# Editing a nanobody against an OsmC-like protein

The starting design was a 126-residue nanobody that sat against an OsmC-like protein from Eubacteriales, with CDR3 making most of the contacts. All structures and binding outcomes here were computed, and none was measured.

Target sequence: MVPEETCIVAEGLMFRLDYYLRPRKQRDYEVEVIKTSMVGPQERAKFCLPTCSQEKAKEIVKILAKCSVTPACLDDVMCEVEVLYLS

Starting nanobody: QVQLQESGGGLVMTGGSLRLSCAVSGRTSSIYAVAWFRQAPGKEREFVSGMSWNTGDTYSADSVKDRFTISRDKTKNTVYLQMNSLKPEDTAVYYCAASRRGKYYISTNAEPYDYWGQGTQVTVSS

Computed backbone of the complex, before any changes:
């Protein structure tokens, strides 16, 4: 069975951001942020949301995309996201 | 404040198994996550497997998820990495790391991890 995968795209002037949400084992979700710029290497960062509802995981990814969160700032942003949305 | 000491590395043949240990001491009440990273010569350090300190939830990189298992002995404040079906590409220095961040998620990036061990060498020969 092919795992479900969701992608949200945020495009800016100099780069594109792709946000993937991938279901893992039961109620675990993997989130990956990929930054592709016109020049230079692709940047990536990801994290796991263990024991998380699909609805909550989708909401988190939408927030990251709306705020154009990059791989470089993802972990700093997640400090705030977890307090507001995962506690 | 928090000290991490890895052990259990060594030389093993392809297909073999090893169990790494990470002894966690100090102010362990401030830790939310522990993870294993590895670094092969000439490569960047990469995430292997992580665990939530409070819930025991685990997450492993795709390249190892069917072969490596992270676990914990709460009575000893020790985290383990059971490595089975080892391959030459698993050869690396393995690091244990702990984070004061990530109460509800497991990061695969090195930045959130505040404390690091000295590393233990794992060599898988053909």
């Amino acid at each position: 069975m092919v795992p479900e995968e969701t992608c949200i795209v945020a495009e800016g002037l100099m780069f594109r951001l792709d946000y993937y949400l991938r279901p893992r084992k039961q109620r675990d979700y993997e989130v990956e942020v990929i930054k592709t710029s016109m020049v230079g290497p692709q940047e990536r960062a990801k994290f796991c949301l263990p024991t998380c509802s699909q609805e909550k995981a989708k909401e988190i990814v939408k927030i990251l995309a709306k705020c154009s969160v990059t791989p470089a700032c993802l972990d700093d942003v997640m400090c705030e996201v977890e307090v507001l949305y995962l506690s | 404040q928090v000290q991490l000491q890895e052990s259990g590395g060594g030389l093993v043949m392809t297909g073999g198994s090893l169990r790494l240990s990470c002894a966690v001491s100090g102010r362990t009440s401030s830790i939310y996550a522990v993870a294993w990273f590895r670094q092969a010569p000439g490569k960047e350090r990469e995430f292997v497997s992580g665990m939530s300190w409070n819930t025991g939830d685990t997450y492993s990189a795709d390249s190892v998820k069917d072969r490596f298992t992270i676990s914990r002995d709460k009575t000893k404040n020790t985290v383990y990495l059971q490595m089975n079906s080892l391959k030459p590409e698993d050869t690396a220095v393995y690091y244990c790391a702990a984070s004061r961040r990530g109460k509800y998620y497991i990061s695969t990036n090195a930045e959130p991890y505040d404390y690091w061990g000295q590393g233990t060498q794992v060599t898988v020969s053909s």

Numbering runs sequentially along each chain, without an antibody scheme.

CDR3 bridged two parts of the target. On the helical side, binder R101, S107 and N109 met the acidic pair D75 and D76, while Y104 and Y105 lay against the stretch from M78 to S87. On the strand side, binder I106 and T108 hydrogen-bonded to the backbone of C48 and K46. CDR2 and the adjoining framework extended the footprint to target R24, E30, P50 and T51. This design was the first running best.

## K103P

K103P came out far behind the starting design in the prediction. Binder K103, in CDR3, had made a backbone hydrogen bond to target E82, and the variant could not be placed reliably. Proline lacks an amide hydrogen and restricts the backbone, either of which could have disrupted this part of the loop.

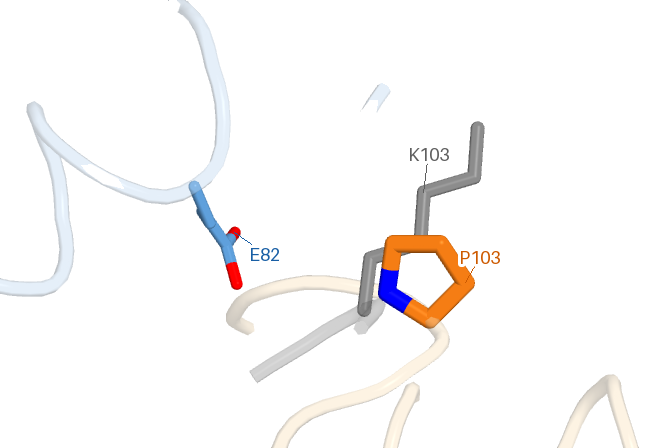
K103P overlaid on the earlier pose near target E82, with the old side chain gray, the new one orange and target residues blue. Only one of the repeated predictions is pictured each time, with dashes for its possible hydrogen bonds; the description keeps to bonds found in a majority of the models.

## Y59H

With Y59H in CDR2, the variant scored below the running best. The tyrosine had rested against target R24 and C48 and hydrogen-bonded to E30, whereas histidine kept only the C48 contact. The smaller ring probably could not span the site. Binder K65 also ceased to sit near the like-charged R24, but any relief was insufficient.

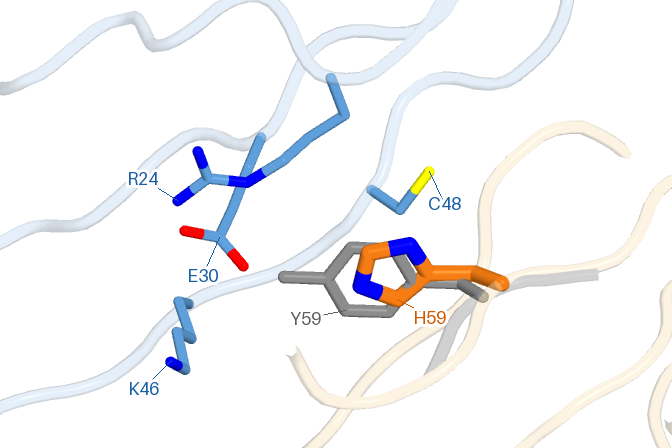
Y59H among target R24, E30, K46 and C48.

## Y104Q

Y104Q fell far behind in the prediction. The binder's tyrosine had leaned on L86 and S87 at the target's C-terminus, and with glutamine no dependable binding mode emerged. A shorter, neutral amide may have offered too little to replace that packing.

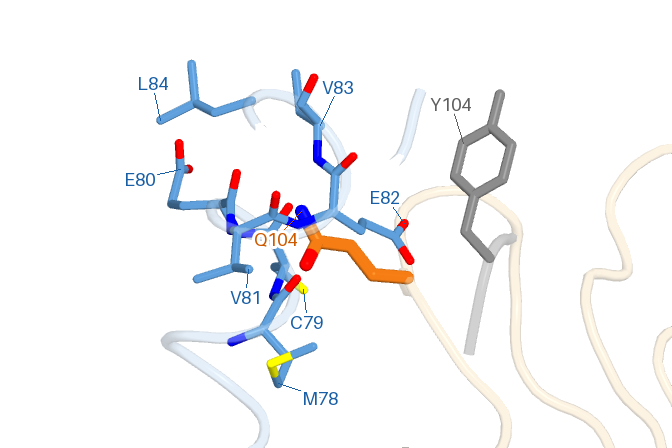
Y104Q overlaid on the earlier pose beside target residues M78 through L84.

## I106T

The I106T variant scored far below the running best. Binder I106 had paired its backbone with target C48 and laid its side chain against P50. Threonine left the placement uncertain. It keeps the branched shape but is smaller and more polar, so it plausibly made a poorer partner for the proline ring.

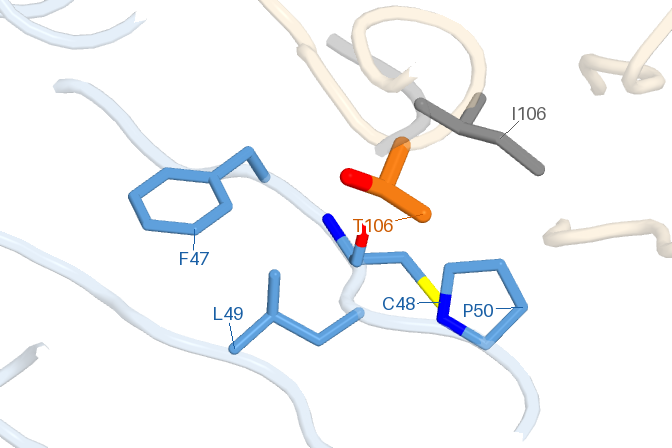
I106T overlaid on the earlier pose with target F47, C48, L49 and P50.

## I106F

I106F also came out far behind in the prediction, with no trustworthy pose. Phenylalanine is amply hydrophobic, so nonpolar character alone seemed insufficient. Its broad ring may not have fitted beside target P50 while the backbone stayed paired with C48.

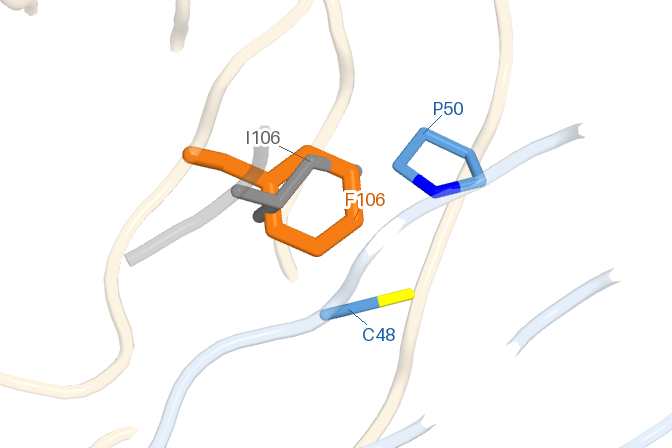
I106F overlaid on the earlier pose next to target C48 and P50.

## R101K

R101K put the variant far below the running best. The binder's arginine had formed a salt bridge with target D76 and lain against C79, and the lysine version found no settled position. Since the charge was preserved, arginine's longer reach and flat, multiply hydrogen-bonding head were probably what mattered.

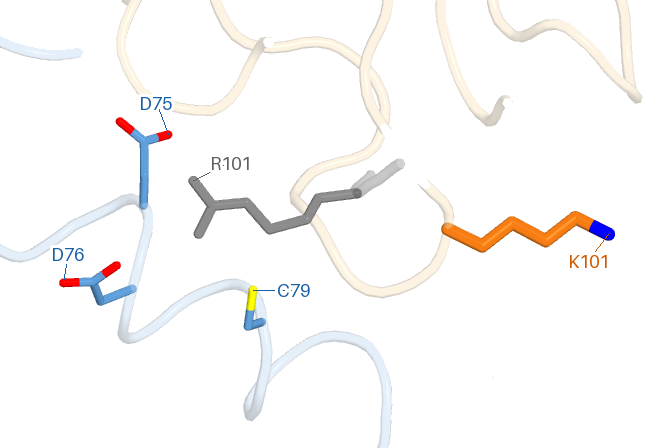
R101K overlaid on the earlier pose near target D75, D76 and C79.

## Y105M

Y105M came out behind in the prediction. Binder Y105 had nestled against target F47, M78 and E82, where strand meets helix. The methionine variant's pose was too uncertain to interpret, though a flexible chain might be expected to fill that junction less firmly than a ring.

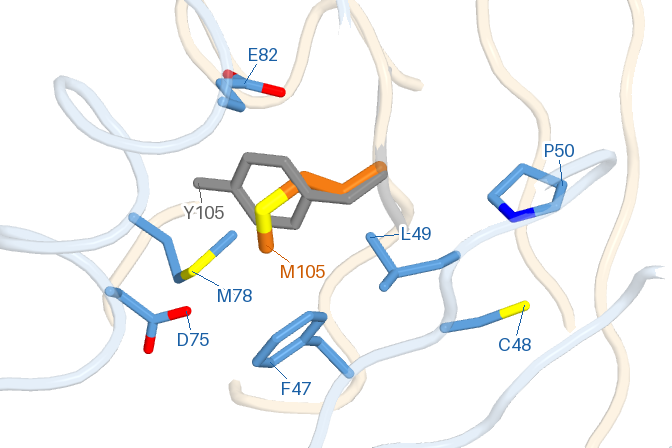
Y105M with target F47, P50, M78 and E82 among the surrounding residues.

## Y59W + P112D

Together, Y59W + P112D scored far below the running best and gave no reliable complex. Tryptophan replaced the hydroxyl that had bonded to target E30 with extra bulk. Aspartate put a negative charge in CDR3 where proline had touched target D75, inviting repulsion. Either edit could have been responsible.

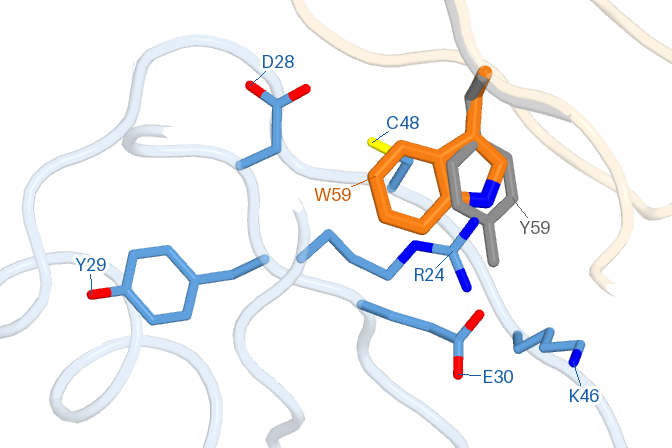
Y59W from this pair, overlaid on the earlier pose near target R24, E30, K46 and C48.

## T58S + N109R

The prediction placed T58S + N109R far behind, without a credible pose. Binder T58 had only grazed target D28, whereas N109 had both contacted and hydrogen-bonded to D75. That made the arginine the likelier cause, although this variant could not separate the two edits.

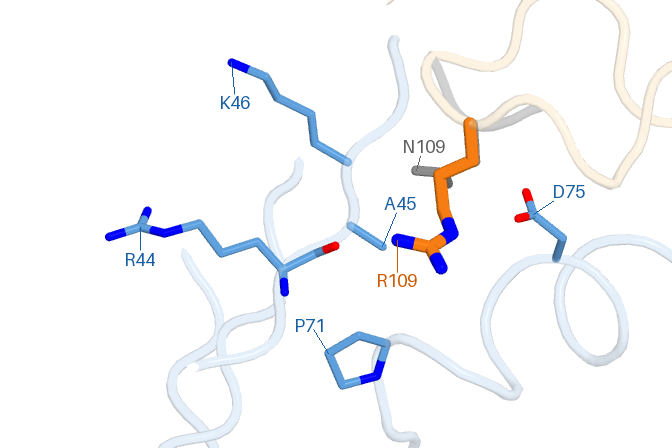
N109R from this pair, overlaid on the earlier pose near target A45, K46, P71 and D75.

## Y59L

Y59L scored far below the running best, and its position on the target was unresolved. Leucine has neither the flat ring that had lain across target R24 and C48 nor a donor for E30. It fared worse than histidine, suggesting that a ring was useful here.

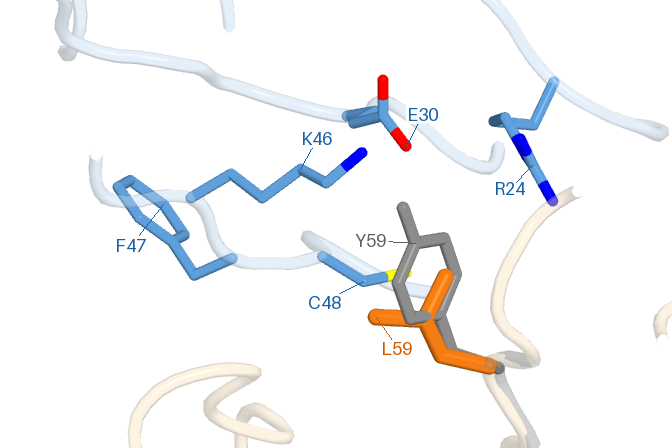
Y59L overlaid on the earlier pose among target R24, E30, K46, F47 and C48.

## I106M

Methionine at binder position 106, I106M, came out far behind in the prediction and could not be docked convincingly. With polar, aromatic and unbranched replacements all behind, isoleucine's particular shape seemed important. Its nonpolar branch probably both fitted target P50 and favored the extended backbone that paired with C48.

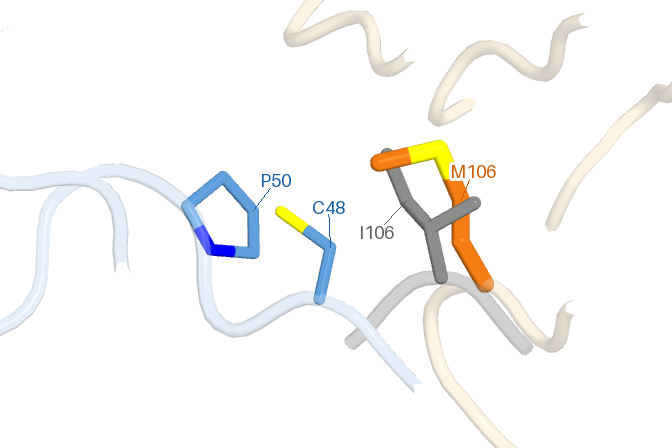
I106M overlaid on the earlier pose beside target C48 and P50.

## Y59F

The Y59F variant scored below the running best. Phenylalanine still lay against target R24 and C48 and touched E30, but could not hydrogen-bond to it. Because only the hydroxyl was removed, this was the cleanest indication that the bond to E30 contributed to predicted binding.

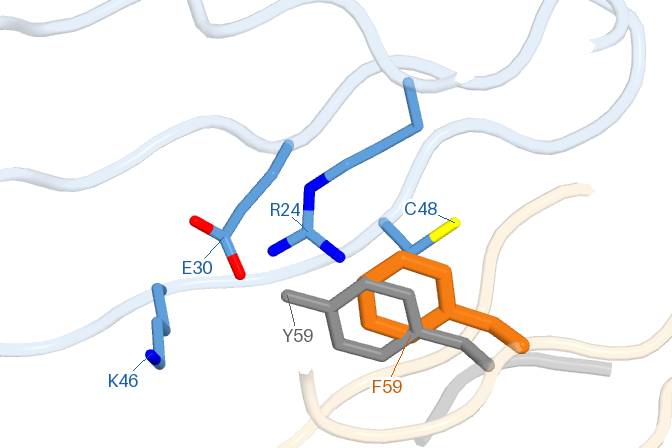
Y59F with target R24, E30, K46 and C48.

## Y104R

Y104R came out ahead in the prediction and became the running best. Tyrosine had simply rested on target L86 and S87. Arginine gave up S87 but packed along E82 and L86, made a backbone hydrogen bond to E82 and bonded to the backbone of L86. A long, positive donor plausibly suited this acidic helix end in a way that the shorter, neutral glutamine had not.

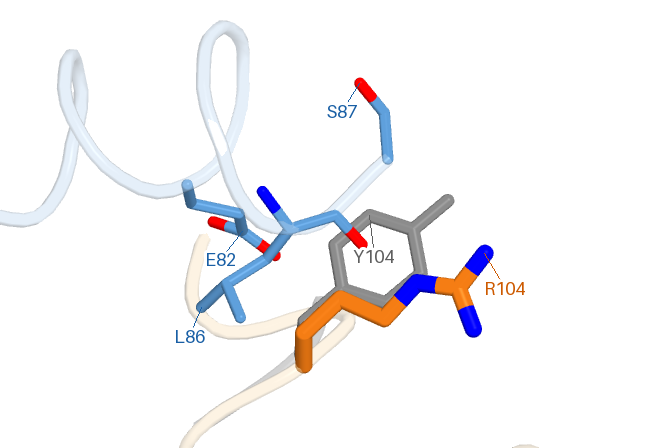
Y104R beside target E82, L86 and S87.

## Y105F

Made on the design carrying R104, Y105F scored below the running best and was not kept. Phenylalanine retained the contacts with target F47, M78 and E82 and added C79. The tyrosine hydroxyl had shown no hydrogen bond to the target, so the contacts did not explain the drop.

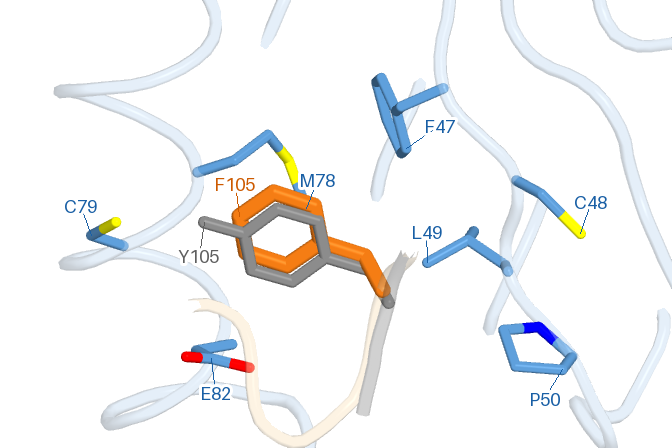
Y105F with target F47, M78, C79, E82 and their neighbors.

## G102S + R104Y

G102S + R104Y landed far behind in the prediction, with no dependable pose. Restoring tyrosine removed the arginine that had bonded to the target's helix end. Binder G102 had only brushed target E82, but glycine permits backbone turns that serine disfavors. The starting design had docked with Y104, so serine probably added to the loss.

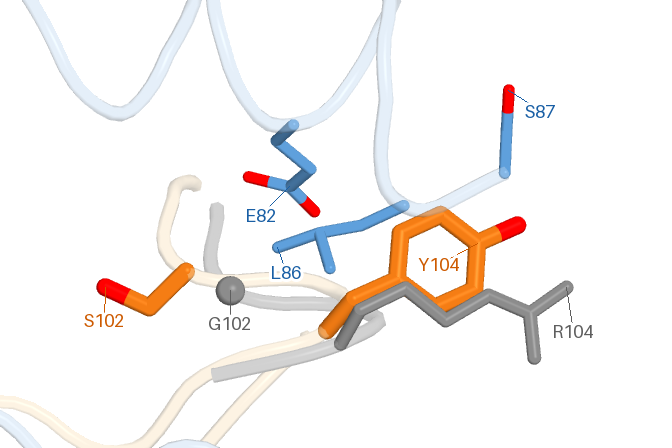
R104Y and G102S near target E82, L86 and S87.

## D57M + G102A

The pair D57M + G102A scored far below the running best and yielded no clear placement. Binder D57, in CDR2, had touched target P50 and hydrogen-bonded to T51, a bond methionine is poorly equipped to make. Alanine may also have strained the loop at position 102. Their shares could not be separated.

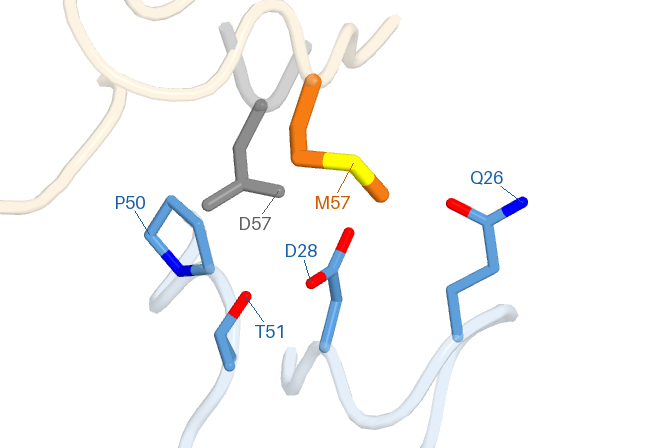
D57M from this pair, with target Q26, D28, P50 and T51.

## Y105F + P112F

Y105F + P112F came out ahead in the prediction, and both edits joined R104 in the running best. Binder F105 again contacted target F47, M78, C79 and E82. Where P112 had touched only D75, F112 also reached C79. Elsewhere, binder E111 no longer sat near the like-charged D75 and D76, and S60 regained a backbone hydrogen bond to R24 seen in the starting design.

Since Y105F alone had scored lower on the same background, the gain pointed to P112F, by itself or in partnership with F105. Fuller coverage of the helix and reduced acidic repulsion were both plausible reasons.

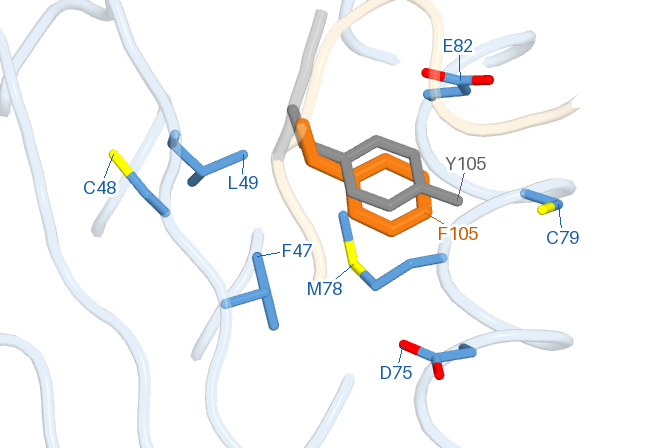
Y105F from this pair, with target F47, D75, M78, C79 and E82 among the residues drawn.

## N109R

On its own, N109R scored far below the running best. Asparagine's hydrogen bond to target D75 disappeared, and the arginine instead touched A45 and bonded to the backbone of P71. Despite its complementary charge, it seemed too long to engage D75, which could also account for the earlier result with T58S.

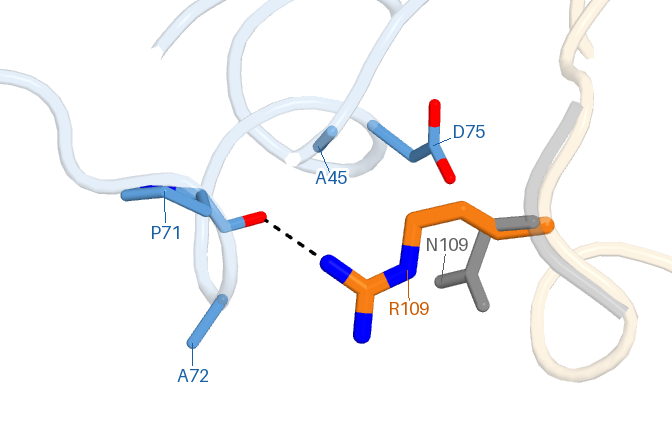
N109R near target A45, P71, A72 and D75.

## The final design

The overall best carried Y104R + Y105F + P112F. It came out far ahead of the starting design in the prediction, with a confidently modelled interface.

Final nanobody: QVQLQESGGGLVMTGGSLRLSCAVSGRTSSIYAVAWFRQAPGKEREFVSGMSWNTGDTYSADSVKDRFTISRDKTKNTVYLQMNSLKPEDTAVYYCAASRRGKRFISTNAEFYDYWGQGTQVTVSS

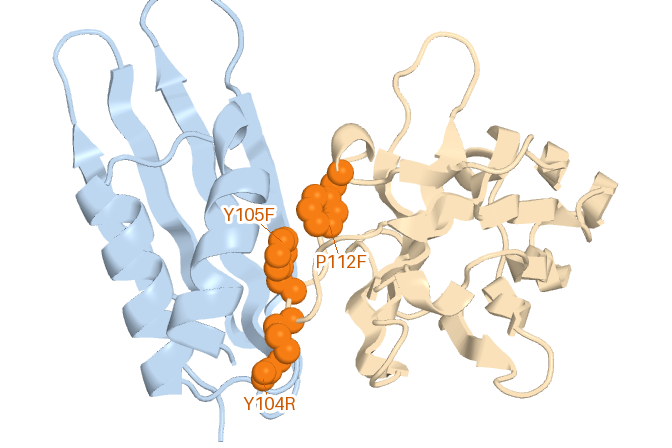
The whole final complex, with the target pale blue, the binder pale orange and the side chains changed from the start as orange spheres.

## What this target wants from a binder

Along the target's helical face, the predictions favored arginine at binder position 101 for D76 and at 104 for E82 and L86, with short polar side chains, S107 and N109, addressing D75. Geometry seemed to matter as much as charge, since lysine at 101 and arginine at 109 both fell far behind. They also favored an aromatic ring at 105 against F47 and M78, and phenylalanine at 112 over D75 and C79. F105 was favored only in the company of F112.

Along the strands, the predictions favored isoleucine at 106, pairing with C48 and touching P50, and tyrosine at 59, with its ring on R24 and C48 and its hydroxyl on E30. The final model also retained binder T108 against K46, D62 paired with R24, and D57 bonded to T51.

The predictions argued against proline at 103, glutamine at 104, methionine at 105 and every replacement tried at 59 and 106. Replacing G102 or D57, or placing an acid at 112, also looked unfavorable, though those edits were only tested in pairs.